# Side-chain substitutions in a minibinder against propanediol dehydratase

A phenylalanine in a loop near the end of the target chain marked the site studied here, a largely hydrophobic surface formed by strands, loops and a short stretch of helix. The target was propanediol dehydratase from Lactobacillaceae, possibly a single domain of it, and the binder was a helical miniprotein of 85 residues.

Target sequence: MNNDDSQRPSIVVGLENGITIPDSVKPLFYGIEEEQIPVSVRKININDTVERAYQSALASRLSVGIAFEGDHFIVHYKNLKENQPLFDMTINDKKQLRILGANAARLVKGIPFKEMANR

Starting binder sequence: QSKEFAERAAAIYFDQYKDAVKTGKDKQKIEGFLELIAEAVEKGDTNMINAIRKALKKDPEMREVAKNHFKNKPEELRAVFDGNQ

A model of the two together, with the target as the first chain:
Amino acid sequence: MNNDDSQRPSIVVGLENGITIPDSVKPLFYGIEEEQIPVSVRKININDTVERAYQSALASRLSVGIAFEGDHFIVHYKNLKENQPLFDMTINDKKQLRILGANAARLVKGIPFKEMANR
Amino acid sequence: QSKEFAERAAAIYFDQYKDAVKTGKDKQKIEGFLELIAEAVEKGDTNMINAIRKALKKDPEMREVAKNHFKNKPEELRAVFDGNQ
């Protein structure tokens, strides 16, 4: 439905039609919020998760787009090549997902990333 | 961090740095790029140092501007701006 924040600069999380944010994904949003950067959810009906993240970055006035499918998360930036996102990770730990959100916000701020567990 | 991640991150931070210098806005992004360099040197993060040099090489004018931000820093940090191959 129309939850339109298009007038506010925000990180954009792109969803396919008919998809809602699961509870397991909410830590991503908490991490962004803790860094005090706005985030909005938009319908971007593109099946490919990387492409959806890229188009989300293009739609974002803050140039950062996020998409996910299950526990697979993509954080993209408008000035990268479409097929080369910045973060492309499988994350099923809520602490790490919160850090990913914080890092998307830190990309907006231009400050160093928090360290993430790497497996 | 992987080499590809480092290259992408350095490019983004340098683009943000360049925009902040040109517009005079979002000065925290100037500090962010400087912190990225300092952190990479402190940790001995070869992938990130090489990625930063690669980004700087693509824009010699802005490389000189960035070099000037480091003019009063230890040699370790200033060496990032040298063309040492």

Every structure and effect on binding described here was predicted by computation, not measured.

In the starting model, the binder's first helix supplied most of the interface. Its Phe5 lay against the target's loop phenylalanine, Phe113, and the strand residues Leu86 and Phe87. Binder residues Arg8, Ile12, Tyr13 and Gln16 continued along the same face, while Lys29 and Glu35 of the second helix met target Lys109 and Pro112, respectively. Each trial made one substitution in the working design, meaning the best design up to that point, and was judged against it.

## Trial 1: A9F

A9F, in the binder's first helix, gave a large predicted loss in binding. Ala9 had only grazed target Leu86 and Phe113, and with phenylalanine there the binder could not be placed reliably on the target. The alanine probably occupied a tight space where a ring would push the surfaces apart. Light contact does not necessarily mean that there is room to fill.

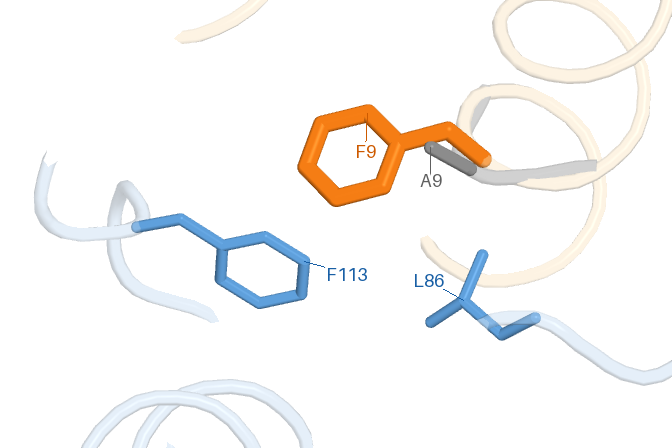
The A9F substitution, with the old side chain in gray, the new one in orange, and target Leu86 and Phe113 in blue. The close-ups each come from a single predicted structure, whose polar contacts are dashed; the text goes by what most predictions agree on, which may be fewer bonds.

## Trial 2: L34Y

L34Y, in the second helix, was predicted to be harmless but of no clear benefit. Neither leucine nor tyrosine made lasting contact with the target. A hydrogen bond appeared elsewhere, between binder Asp15 and target Asn79, without bringing an overall advantage, and the substitution was not kept.

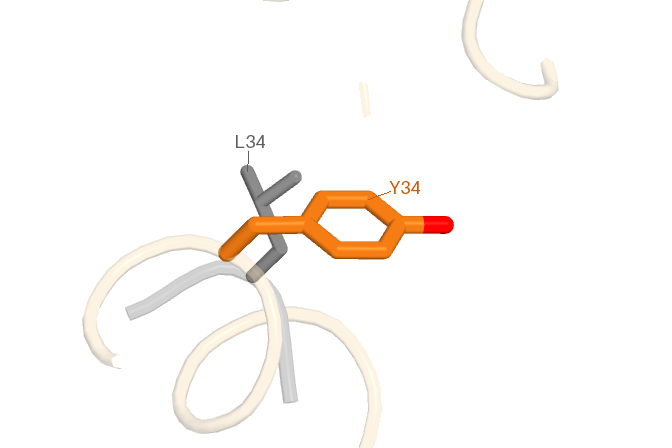
The L34Y substitution, with no target residue near enough to be drawn.

## Trial 3: F5L

F5L, in the first helix, was predicted to diminish binding. Phe5 had rested against target Leu86, Phe87 and Phe113, whereas the leucine variant had no well-defined binding mode. Leucine is also hydrophobic, but it is smaller and lacks the flat aromatic face that probably suited this cluster of target side chains. Phenylalanine was retained.

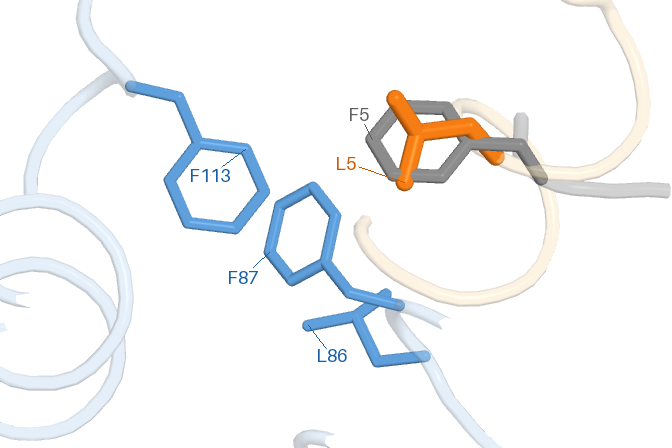
The F5L substitution beside target Leu86, Phe87 and Phe113.

## Trial 4: R8K

R8K, also in the first helix, left predicted binding about the same. Arg8 had lain against target Leu80 and Gln84 and donated a hydrogen bond to the backbone of Pro85. Lysine preserved the Leu80 and Pro85 interactions while trading Gln84 for Leu86, and binder Glu39 came into contact with target Pro112. One long, flexible, positively charged side chain apparently stood in for the other. With nothing gained, arginine stayed.

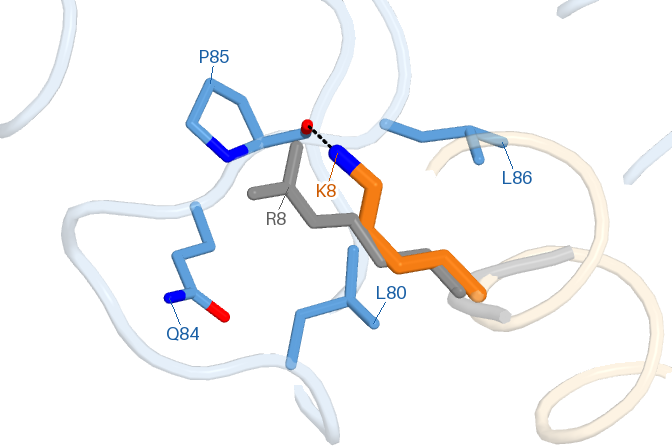
The R8K substitution with target Leu80, Gln84, Pro85 and Leu86.

## Trial 5: I12M

For I12M, the predicted effect was strongly negative. Ile12, in the middle of the first helix's binding face, had nestled among target Tyr77, Leu80, Leu86 and Leu107. The methionine variant yielded no dependable model of the complex. A longer, more flexible side chain may have fitted this hydrophobic patch less well than compact, branched isoleucine, which remained in place.

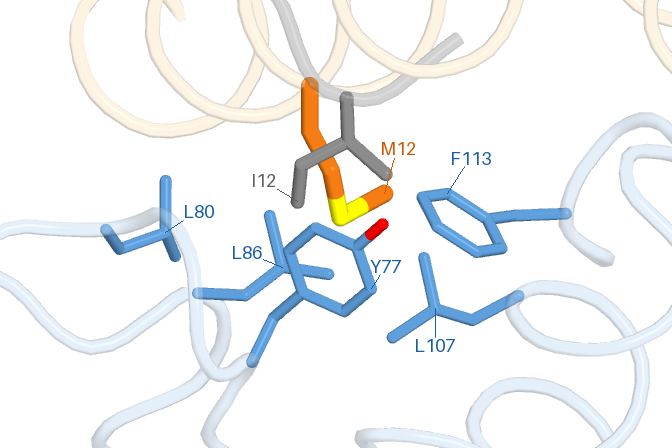
The I12M substitution among target Tyr77, Leu80, Leu86, Leu107 and Phe113.

## Trial 6: A55L

A55L, in the third helix, produced no appreciable predicted change. Neither side chain engaged the target consistently, so the added hydrophobic surface presumably had nothing on the target to bury itself against. The starting sequence continued as the working design.

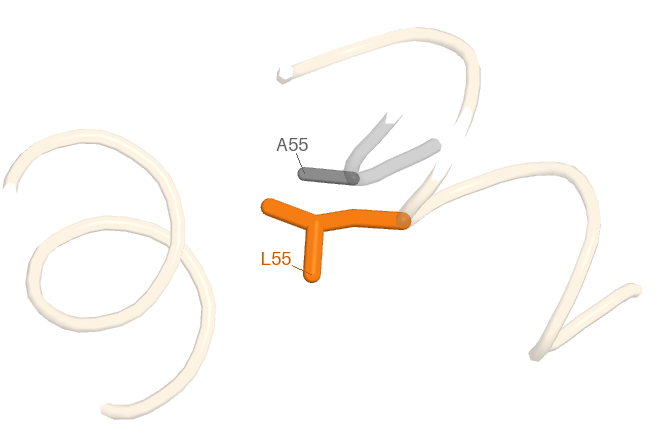
The A55L substitution, with no target residue within drawing distance.

## Trial 7: R8Y

R8Y was predicted to be very harmful. Arginine had reached from the first helix across target Leu80 and Gln84 to the Pro85 backbone, but with tyrosine the binder's position became uncertain. Given that lysine had been tolerated, a likely reading was that a rigid, uncharged ring could not follow the path of those slender side chains. The variant was set aside.

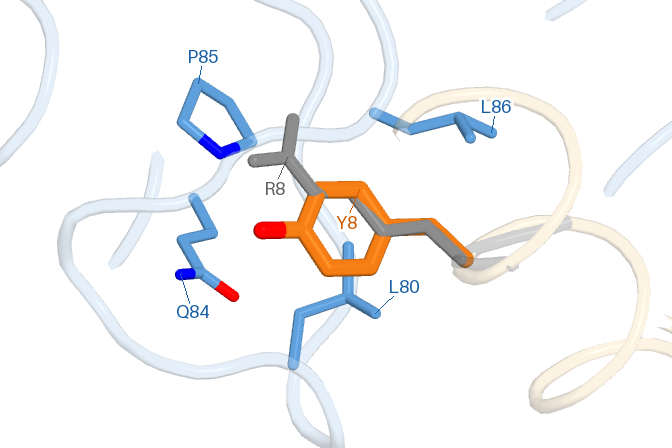
The R8Y variant laid onto the earlier design's pose, with target Leu80, Gln84, Pro85 and Leu86.

## Trial 8: L36M

L36M, in the second helix, brought a predicted gain. Leu36 had made no persistent contact with the target, whereas Met36 brushed target Pro112. The unbranched methionine may have extended more easily toward the proline ring, although so faint a contact explained the result only in part. The substitution entered the working design.

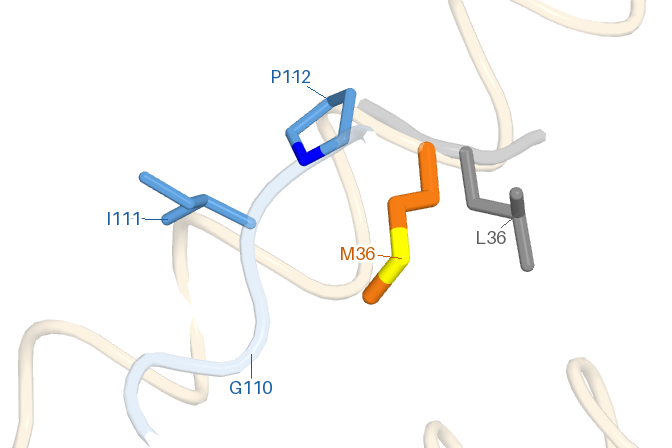
The L36M substitution near target Gly110, Ile111 and Pro112.

## Trial 9: F5A

F5A was predicted to diminish binding sharply. It removed the ring through which the first helix had met target Leu86, Phe87 and Phe113, and no convincing bound arrangement remained. Taken with the milder loss from leucine, this suggested that the position needed substantial nonpolar surface, far more than a methyl group could offer. Binder Phe5 was kept.

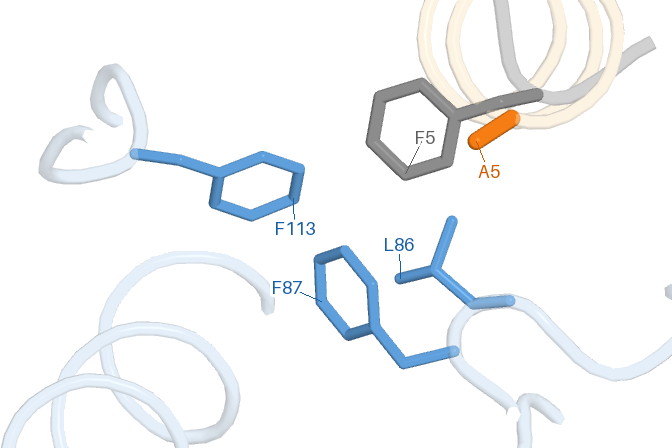
The F5A substitution facing target Leu86, Phe87 and Phe113.

## Trial 10: R8Q

R8Q had a negative predicted effect. Like arginine, glutamine leaned on target Leu80, but its hydrogen bond went to the backbone of target Gln84 instead of Pro85. Of the side chains tried at this first-helix position, the favored arginine and lysine both bonded to Pro85 and both carried a positive charge. Reach, charge or both may therefore have mattered, and arginine again stayed.

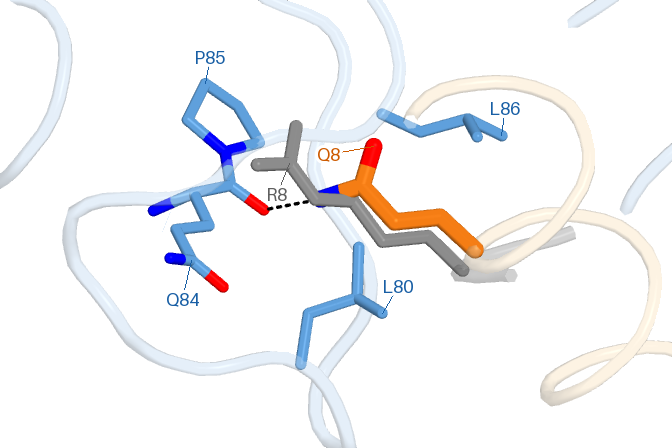
The R8Q substitution alongside target Leu80, Gln84, Pro85 and Leu86.

## Trial 11: Y13V

Y13V, in the first helix, led to a large predicted loss. In the working design, Tyr13 had pressed against target Phe113, and the valine variant could not be positioned with any certainty. Valine was probably too short to replace that contact between rings, and its branching near the backbone is also less favorable in a helix. The substitution was dropped.

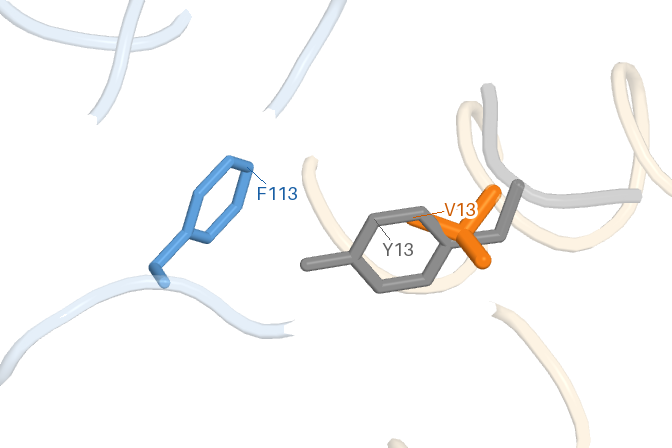
The Y13V substitution next to target Phe113.

## Trial 12: M62Q

M62Q, in the fourth helix, was predicted to be helpful. Neither methionine nor glutamine was in steady contact with the target, so direct interactions did not explain the gain. Elsewhere, binder Tyr13 acquired a hydrogen bond to the backbone of target Arg106, which might have reflected a small shift in how the binder sat. M62Q was carried forward together with L36M.

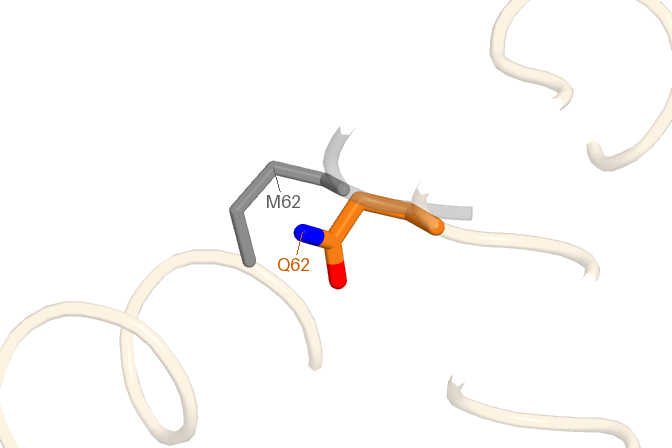
The M62Q substitution, with no target residue close enough to appear.

## Trial 13: G32I

G32I, in the second helix, was predicted to be severely harmful. Gly32 had skimmed the target loop at Gly110, Ile111 and Pro112, and with isoleucine the model no longer settled on a trustworthy complex. Having no side chain, glycine probably let the helix approach the loop more closely than a bulky residue could. The result echoed A9F, and glycine was retained.

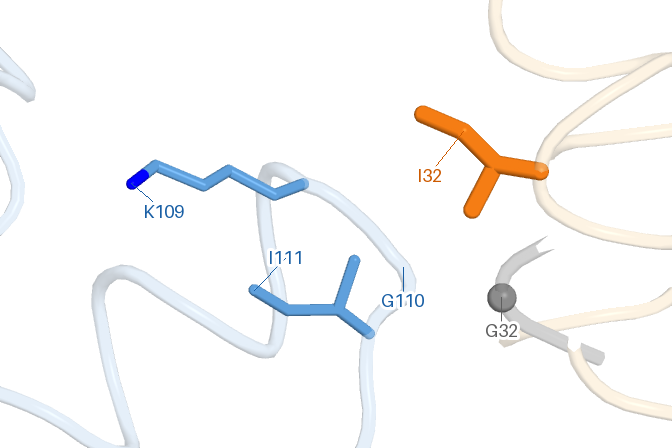
The G32I substitution near target Lys109, Gly110 and Ile111.

## Trial 14: I12V

I12V caused a large predicted loss, although it removed only one carbon from the first helix. Valine still touched target Tyr77, Leu80 and Leu107 but no longer reached Leu86. Binder Arg8 also lost its contact with target Leu80, and binder Tyr13 its hydrogen bond to the backbone of target Arg106. Since methionine had also fared badly, the particular shape of isoleucine seemed to help seat the helix and its neighboring side chains. The working design was unchanged.

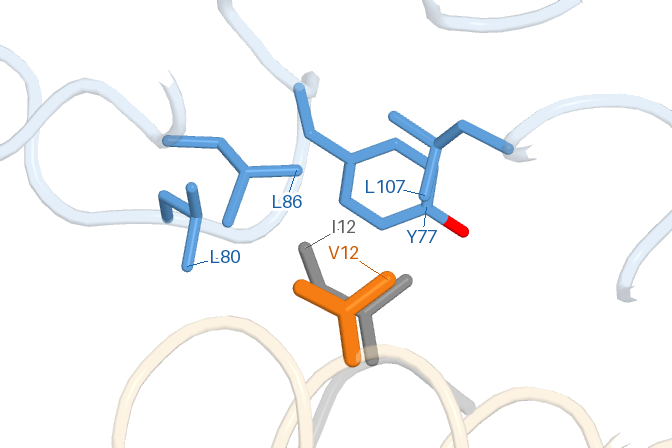
The I12V substitution among target Tyr77, Leu80, Leu86 and Leu107.

## Trial 15: Q16K

Q16K, farther along the first helix, was predicted to boost binding greatly. Gln16 had formed a hydrogen bond to the backbone of target Leu107. Lysine preserved it, and in addition lay against target Tyr77 and hydrogen-bonded to it. The gain plausibly arose because lysine combines a hydrocarbon stem, suited to an aromatic ring, with a terminal amino group able to donate to several acceptors. Q16K joined the working design.

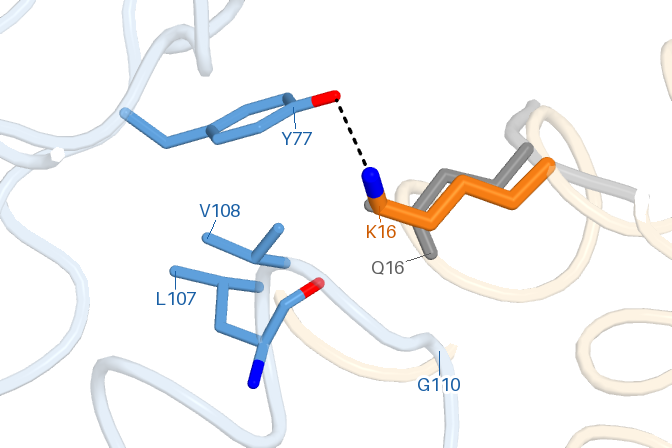
The Q16K substitution with target Tyr77, Leu107, Val108 and Gly110.

## Trial 16: F5W

F5W resulted in a predicted loss. Tryptophan maintained the contacts that phenylalanine had made with target Leu86, Phe87 and Phe113, and added a hydrogen bond to the Leu86 backbone. The contacts therefore did not account for the outcome. The larger ring may have fitted less comfortably, which, given the losses with leucine and alanine, would make phenylalanine the closest match in size and shape. The substitution was not adopted.

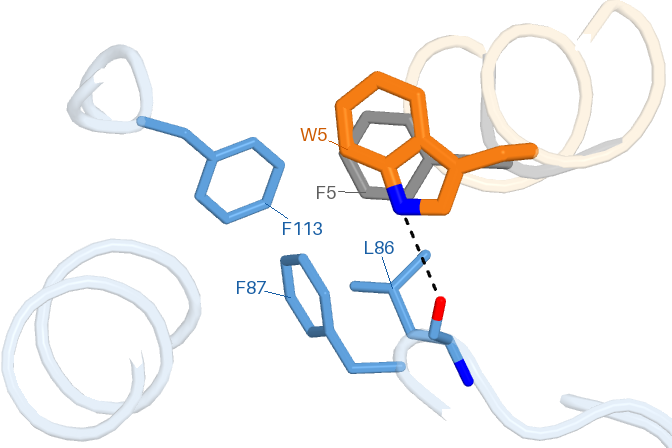
The F5W substitution against target Leu86, Phe87 and Phe113.

## Final design: Q16K/L36M/M62Q

The best design overall carried Q16K/L36M/M62Q and showed a large predicted gain over the starting binder.

Final binder sequence: QSKEFAERAAAIYFDKYKDAVKTGKDKQKIEGFLEMIAEAVEKGDTNMINAIRKALKKDPEQREVAKNHFKNKPEELRAVFDGNQ

Its interface was modelled with confidence. On the binder's first helix, Phe5 covered target Leu86, Phe87 and Phe113, while Arg8 lay along target Leu80 and Gln84 and bonded to the Pro85 backbone. Binder Ile12 met target Tyr77, Leu80 and Leu107. Binder Tyr13 rested against target Leu107, Gly110, Ile111 and Phe113 and hydrogen-bonded to the backbones of Arg106 and Ile111, and binder Lys16 bridged target Tyr77 and the Leu107 backbone. From the second helix, Gln28 contacted target Ile111, Glu35 contacted target Pro112, and Lys43 formed a salt bridge with target Glu115.

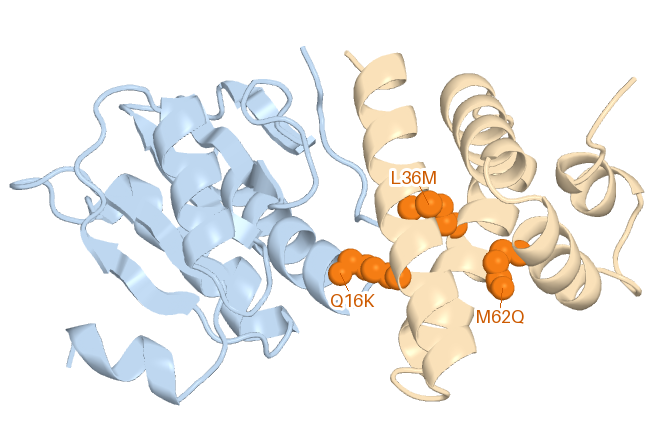
The whole final complex, with the target in pale blue, the binder in pale orange, and the Q16K/L36M/M62Q side chains as orange spheres.

## What this target wanted from a binder

The predictions favored a helix that laid closely fitted hydrophobic side chains on the site and flanked them with hydrogen bonds to the target backbone. Binder positions 5, 8, 12, 13 and 16 carried the interface. Phenylalanine was preferred at position 5 over both smaller and larger residues, isoleucine at 12 over valine and methionine, and tyrosine at 13 over valine. Long, flexible, positively charged donors suited the flanks: arginine or lysine at 8, reaching target Pro85, and lysine at 16, reaching target Tyr77 and Leu107. Methionine at binder position 36 and glutamine at 62 were also favored, for less evident reasons.

The predictions argued against bulky replacements for binder Ala9 and Gly32, where the chains probably approached too closely, and against tyrosine or glutamine at position 8. They also disfavored resizing the hydrophobic residues at positions 5, 12 and 13, even where the substitution looked conservative or added a hydrogen bond.